The target is the transcriptional regulatory protein DevR (DosR) from Actinomycetes.

Target sequence: MNTDSRVTTLIVDNDAWVRRGMKDILEATPDIVVVAEAEDGDQVPAKVTRFRPHVVLMDLKMVRVGGLEATRQLMLMPNPPKVIAMTAFDVDGLVIEAVEAGAHSFMRKDAAPEAFQQAVRVVASDHALFSRDSLRAIAESTPREPVRDQTALAVLTDREREVLVQLATGLGNGEIAERMYLGETTIKSHVSSLFSKLGVNNRVRASLVAYRCGLVV

Starting minibinder sequence: SENERIAEEFLEAIRTGKMPRAKIEFFLAAMYLRLARQVREGKGEPADQAAFYARLKRRAEELLAERDRQ

Predicted starting complex, target first:
Amino acid sequence: MNTDSRVTTLIVDNDAWVRRGMKDILEATPDIVVVAEAEDGDQVPAKVTRFRPHVVLMDLKMVRVGGLEATRQLMLMPNPPKVIAMTAFDVDGLVIEAVEAGAHSFMRKDAAPEAFQQAVRVVASDHALFSRDSLRAIAESTPREPVRDQTALAVLTDREREVLVQLATGLGNGEIAERMYLGETTIKSHVSSLFSKLGVNNRVRASLVAYRCGLVV
Amino acid sequence: SENERIAEEFLEAIRTGKMPRAKIEFFLAAMYLRLARQVREGKGEPADQAAFYARLKRRAEELLAERDRQ
Repeated sequence: MNTDSRVTTLIVDNDAWVRRGMKDILEATPDIVVVAEAEDGDQVPAKVTRFRPHVVLMDLKMVRVGGLEATRQLMLMPNPPKVIAMTAFDVDGLVIEAVEAGAHSFMRKDAAPEAFQQAVRVVASDHALFSRDSLRAIAESTPREPVRDQTALAVLTDREREVLVQLATGLGNGEIAERMYLGETTIKSHVSSLFSKLGVNNRVRASLVAYRCGLVV
Repeated sequence: SENERIAEEFLEAIRTGKMPRAKIEFFLAAMYLRLARQVREGKGEPADQAAFYARLKRRAEELLAERDRQ
């Protein structure tokens, strides 16, 4: 049993008001702690290396290095953090780009405070926080490499395929383990293996493969 | 106090027109949670913190309304 169950976070935003407010929002509950802050994307790799946060809240528009590029850089690291992409208060968009960069979730900064707290918890527990309608729309609108996706599915074991189906419905590893009557460590191994075989770096991208290939609807 | 300093800076940022409406609402929600946490940790009286928040919210809304009417 873990003796430290707090979720550690890094806030990345060039606006000091956003960083101050987000810290108060996230630390309003005892299970979440902000371990570091960054003012721009060029600071992010060093902060992640030093503080090893579970979750990064990543503003997409910054001055020197944008949040999409910073997210791509993080996804190249061993055991990368989970990333929640954040868009500006009055701007919609960039969901497809955030998913392609490796984000686990995408949120507007004007979301309710509880939504940020819940997003951090869910993403830290290996769930994805994109709506199923959004994932389906993205899969339908970007059919790049559908042949490669079908070939990749052929190399999955039956267990890996079952795990992929469950994962694509939004379930976390613990829920999948319960449904399949397997240990959570076994599920983590299947997830790691299917990610490698599919050439994806997170659950959201794996889910898109499942939708595109017709494993889920 | 630190809460008063933060509030004063926030209201000035609204007054100068640099803060969009959604960011004002975001920060007010964050301040509410900060004050509630302070009460839970024994660092402020419930009535005092509630009055502080009410005054801050009212003043922020007044400044925003003045800006919108320009």

All structures and effects described here are computed rather than measured, with each outcome drawn from a comparison of predicted interfaces.

The first mutant carries A22R, in the binder's second helix, where the alanine rests against F89 of the target. The predicted effect is neutral, and the starting design remains the current lead. The arginine keeps the F89 contact, adds a hydrogen bond to its backbone and forms a salt bridge with target D110. It also comes close to target R108, so repulsion between like charges may cancel these gains.

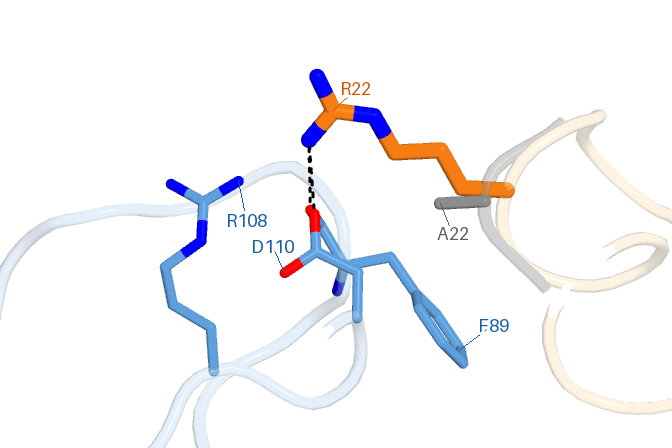
The A22R swap beside target F89, R108 and D110, with the old side chain in gray, the new one in orange and target residues in blue. Throughout, dashed lines are the polar contacts of just the one model drawn; the text goes by what most predictions agree on, which may be fewer bonds.

Farther along the same helix, R37I replaces an arginine that lies against target E27, forming a salt bridge with its side chain and a hydrogen bond with its backbone. The modelled interface deteriorates sharply, and the swap is dropped. The mutant cannot be placed reliably on the target, so its contacts are unknown. A short hydrocarbon side chain can supply neither polar interaction, which probably accounts for the loss.

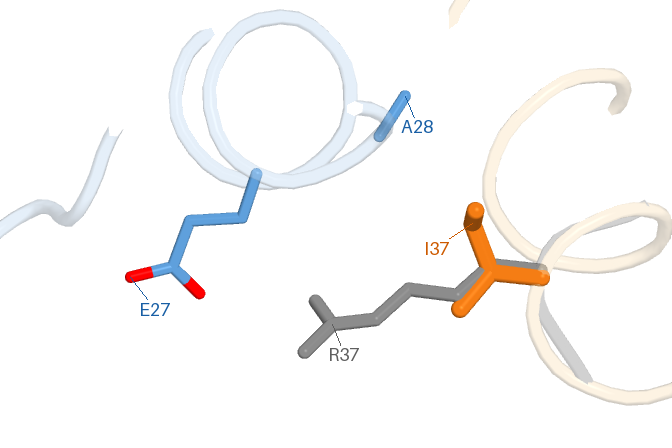
The R37I swap, laid onto the earlier design's pose, with target E27 and A28.

A29Y puts a large aromatic ring in place of a second-helix alanine that touches target P113. The predicted effect is strongly negative, and the alanine stays. No dependable binding arrangement emerges for this mutant. A plausible reading is that the helix approaches P113 closely enough to admit a methyl group but not a tyrosine.

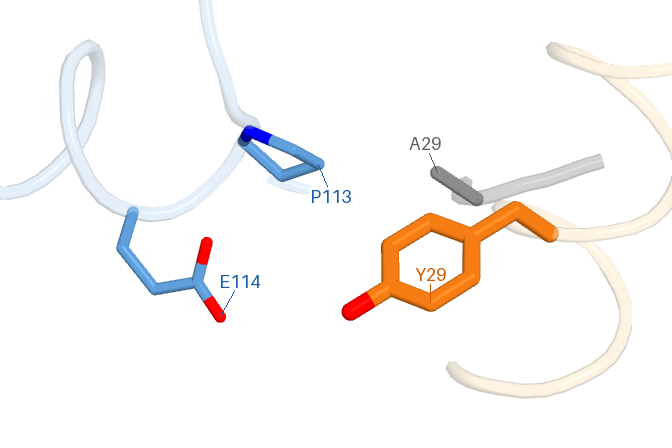
The A29Y swap with target P113 and E114.

F26Y adds a hydroxyl to a second-helix phenylalanine that sits among target V18, G21, M22, I25 and F89. The modelled interaction gets much weaker, so the current lead is kept. The position of the mutant on the target is uncertain, but the original ring has largely nonpolar surroundings. A hydroxyl there would probably crowd its neighbours, or shed water without finding a hydrogen-bond partner.

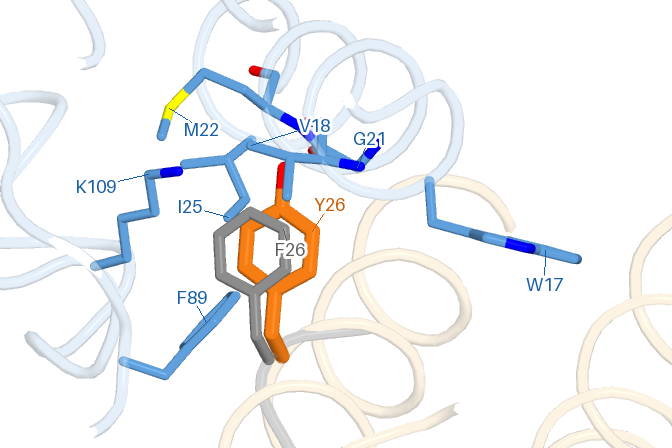
The F26Y swap, laid onto the earlier design's pose, among target residues including V18, G21, M22, I25 and F89.

The swap Y32K changes a second-helix tyrosine that has no consistent contact with the target. The modelled interface improves greatly, and this mutant becomes the current lead. The lysine makes no lasting contact either, although binder K23 now lies against target D15, its salt-bridge partner. That small change hardly explains so large a gain. The effect may be indirect, with lysine better suiting the binder's own helix or surface.

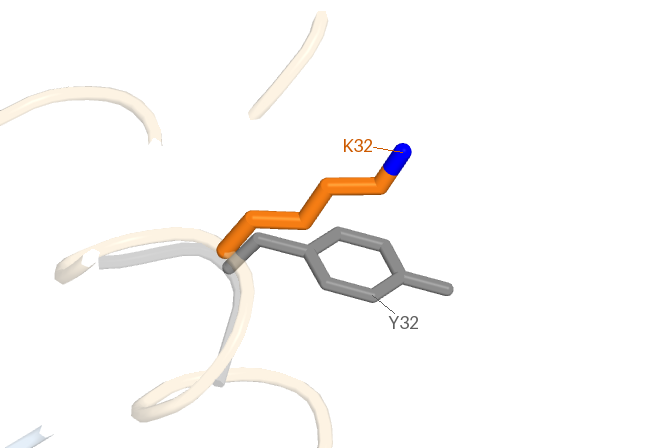
The Y32K swap, with no target residue close enough to be drawn.

With K32 in place, I24A trims another second-helix residue that does not steadily touch the target. The predicted effect is positive, and the swap is carried forward. The alanine also stays out of the interface, so the contacts offer no explanation. Alanine favors helical structure more than the β-branched isoleucine does, and it may steady the segment that presents binder K23, F26 and F27.

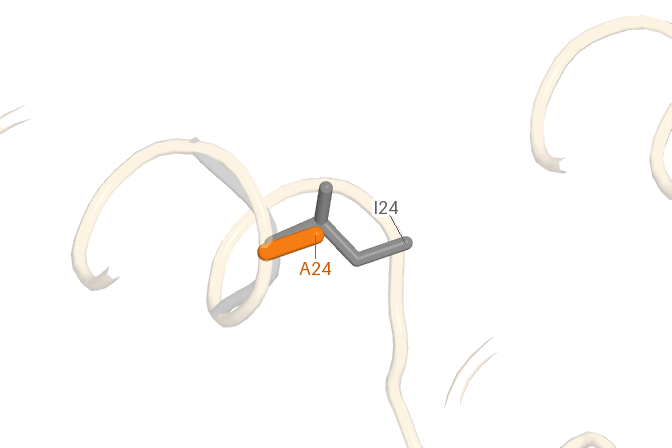
The I24A swap, with no target residue within drawing range.

In the binder's first helix, E8A removes a glutamate with no regular partner on the target. The modelled interaction is essentially unchanged, and E8 is retained. The alanine finds no partner either, which suggests that the charge at this position matters little to the interface.

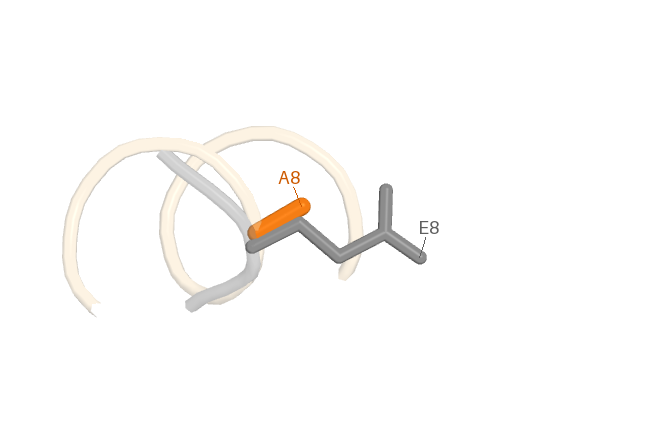
The E8A swap, with no target residue near enough to appear.

A22Q returns to the alanine beside target F89, this time with a polar but uncharged side chain. The modelled interface neither improves nor deteriorates, and the current lead stands. Glutamine touches F89 just as alanine does, so its extra length and amide group appear to add nothing useful.

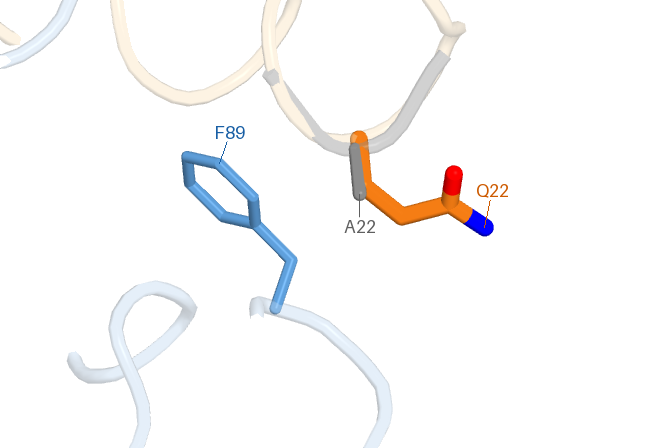
The A22Q swap next to target F89.

F27I exchanges a second-helix phenylalanine, in contact with target W17 and R20, for a smaller branched residue. The modelled interaction gets stronger, and the swap joins Y32K and I24A in the current lead. The isoleucine keeps W17 but no longer reaches R20. In the first helix, binder I6 gains a contact with W17 while A13 loses one. Removing the bulky ring may let the target tryptophan settle more comfortably between the two helices.

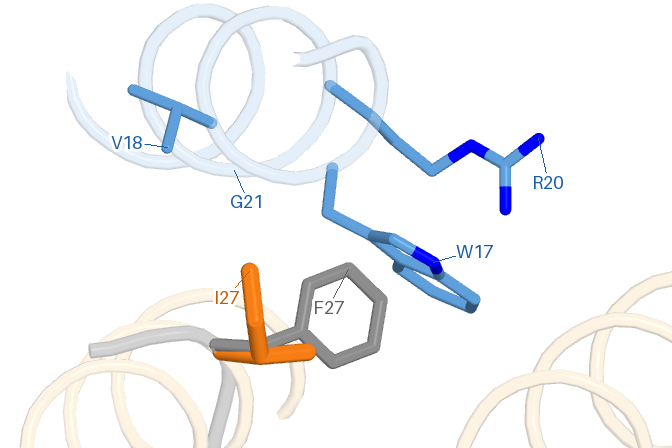
The F27I swap with target W17, V18, R20 and G21.

At the same position, I27R replaces the isoleucine lying against target W17 with a long, positively charged side chain. A large deterioration of the modelled interface follows, and I27 stays. The prediction gives no trustworthy placement from which to read new contacts. Arginine probably brings too much length and charge into the nonpolar cluster around W17, and the nearby target R20 may repel it.

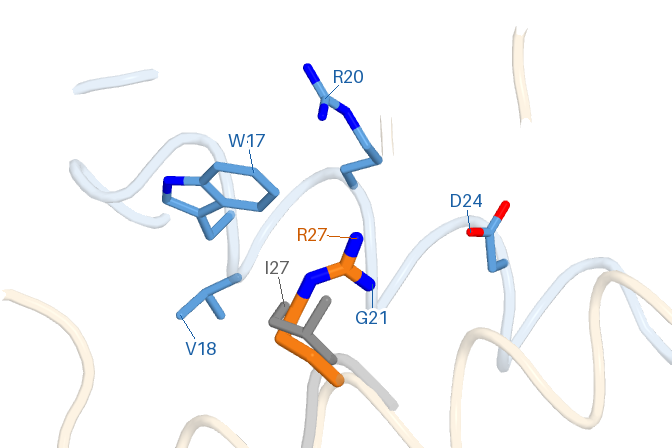
The I27R swap with target W17, V18, R20, G21 and D24.

R34V alters a second-helix arginine that leans on target D24 and forms a salt bridge with it. The predicted effect is negative, and the swap is not kept. Valine still touches D24 but cannot pair with its charge, and the salt bridge from binder R37 to target E27 disappears too. A new contact between binder K23 and target V18 evidently does not compensate. The two arginines, about a helical turn apart, may work together to hold this acidic stretch of the target.

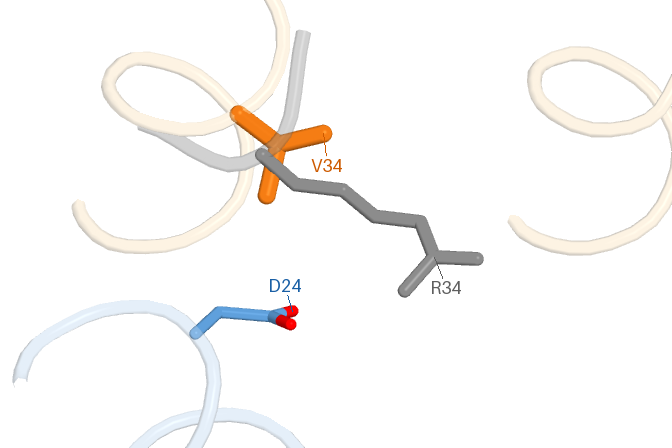
The R34V swap opposite target D24.

A22R is now made in the current lead, where A22 no longer has a persistent target contact. Once again the predicted effect is neutral, and the alanine remains. The arginine reaches target F89 and again sits near the like charge of R108, this time without the salt bridge to D110. Restoring a contact with F89 seems to bring little net benefit.

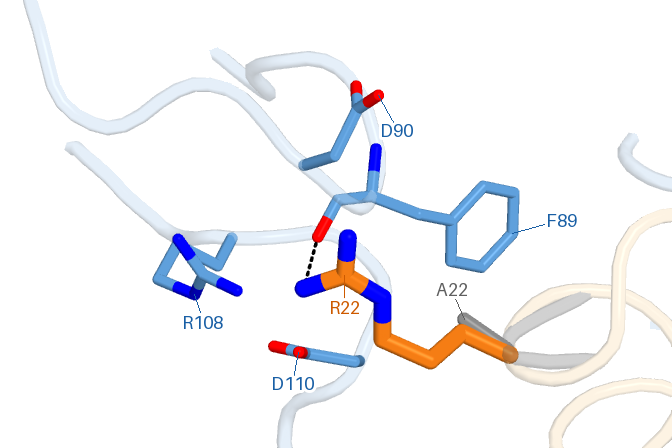
The A22R swap with target F89, D90, R108 and D110.

F26L substitutes a smaller aliphatic side chain for the ring that, in the current lead, contacts target V18, G21, M22 and I25. The modelled interaction gets weaker, so phenylalanine is retained. Leucine only grazes target I25 and K109, and probably leaves much of the nonpolar surface uncovered. Taken with F26Y, this suggests that the site needs both the size of the ring and its lack of a polar group.

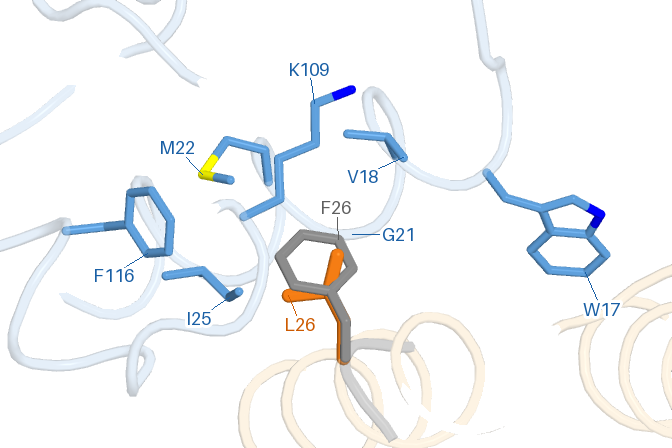
The F26L swap among target residues including V18, G21, M22, I25 and K109.

K23L takes away the second-helix lysine that forms a salt bridge with target D15. The modelled interface holds about level, and the current lead is unchanged. The leucine lies against target W17 instead, so a nonpolar contact may roughly make up for the lost charge pair.

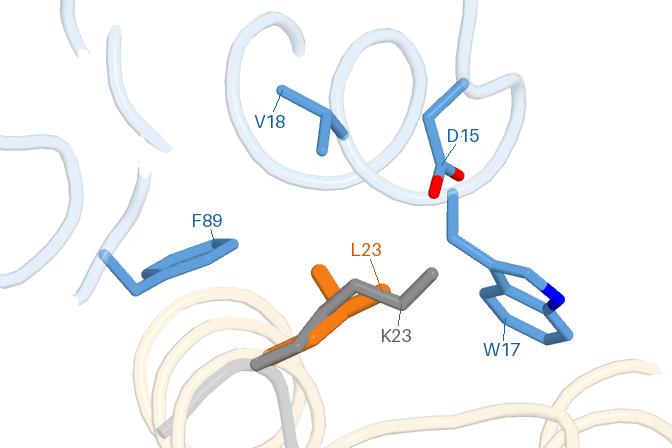
The K23L swap with target D15, W17, V18 and F89.

I27T replaces the isoleucine next to target W17 with a smaller, more polar residue that is also β-branched. There is no appreciable change in the modelled interaction, and I27 is kept. Threonine maintains the contact with W17, although binder I6 loses its own. Across the residues tried here, a compact, uncharged side chain seems to matter more than strong hydrophobicity.

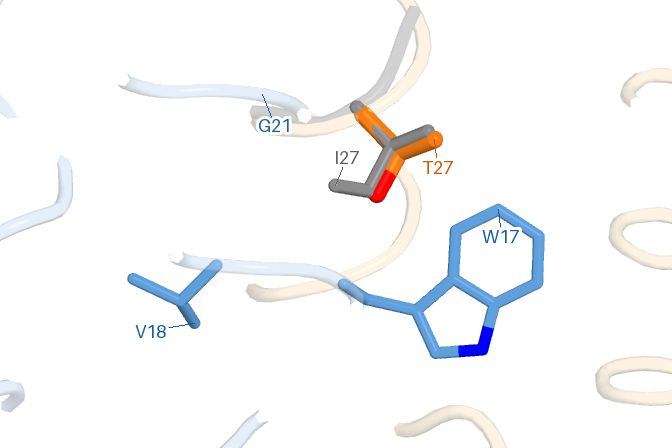
The I27T swap with target W17, V18 and G21.

The best design of the series combines Y32K, I24A and F27I. Its modelled interface is far better than that of the starting design and is predicted with confidence.

Final minibinder sequence: SENERIAEEFLEAIRTGKMPRAKAEFILAAMKLRLARQVREGKGEPADQAAFYARLKRRAEELLAERDRQ

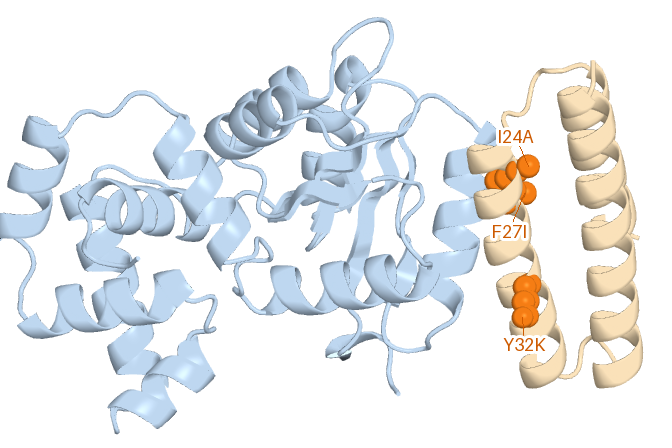
The whole final complex, with the target in pale blue, the binder in pale orange and the side chains changed by I24A, F27I and Y32K as orange spheres.

The predictions favor a binder that lays one helix along the nonpolar surface formed by target V18, G21, M22, I25, A28 and P113. Binder F26 is central to this contact and is best left as phenylalanine, since leucine weakens the modelled interaction and tyrosine weakens it greatly. Binder A29, A30 and L33 continue the same face, and position 29 appears to need a small side chain opposite P113. Target W17 is enclosed by binder I6, E9, F10, M19 and I27. At position 27 the predictions prefer a compact residue, isoleucine or about equally threonine, over phenylalanine and especially over arginine.

Around this core, the predictions favor positive charges facing the target's acidic residues, above all binder R34 opposite D24 and R37 opposite E27, with R40 adding a hydrogen bond to the backbone of target A28. Binder K23 pairs with target D15 but can give way to leucine, and positions 8 and 22 are indifferent to the swaps tried. Away from direct contact, lysine at 32 and alanine at 24 are preferred, possibly for their effect on the binder itself. The changes to avoid are a hydroxyl or a smaller side chain at 26, a long charged residue at 27, bulk at 29, and short nonpolar replacements for the arginines at 34 and 37.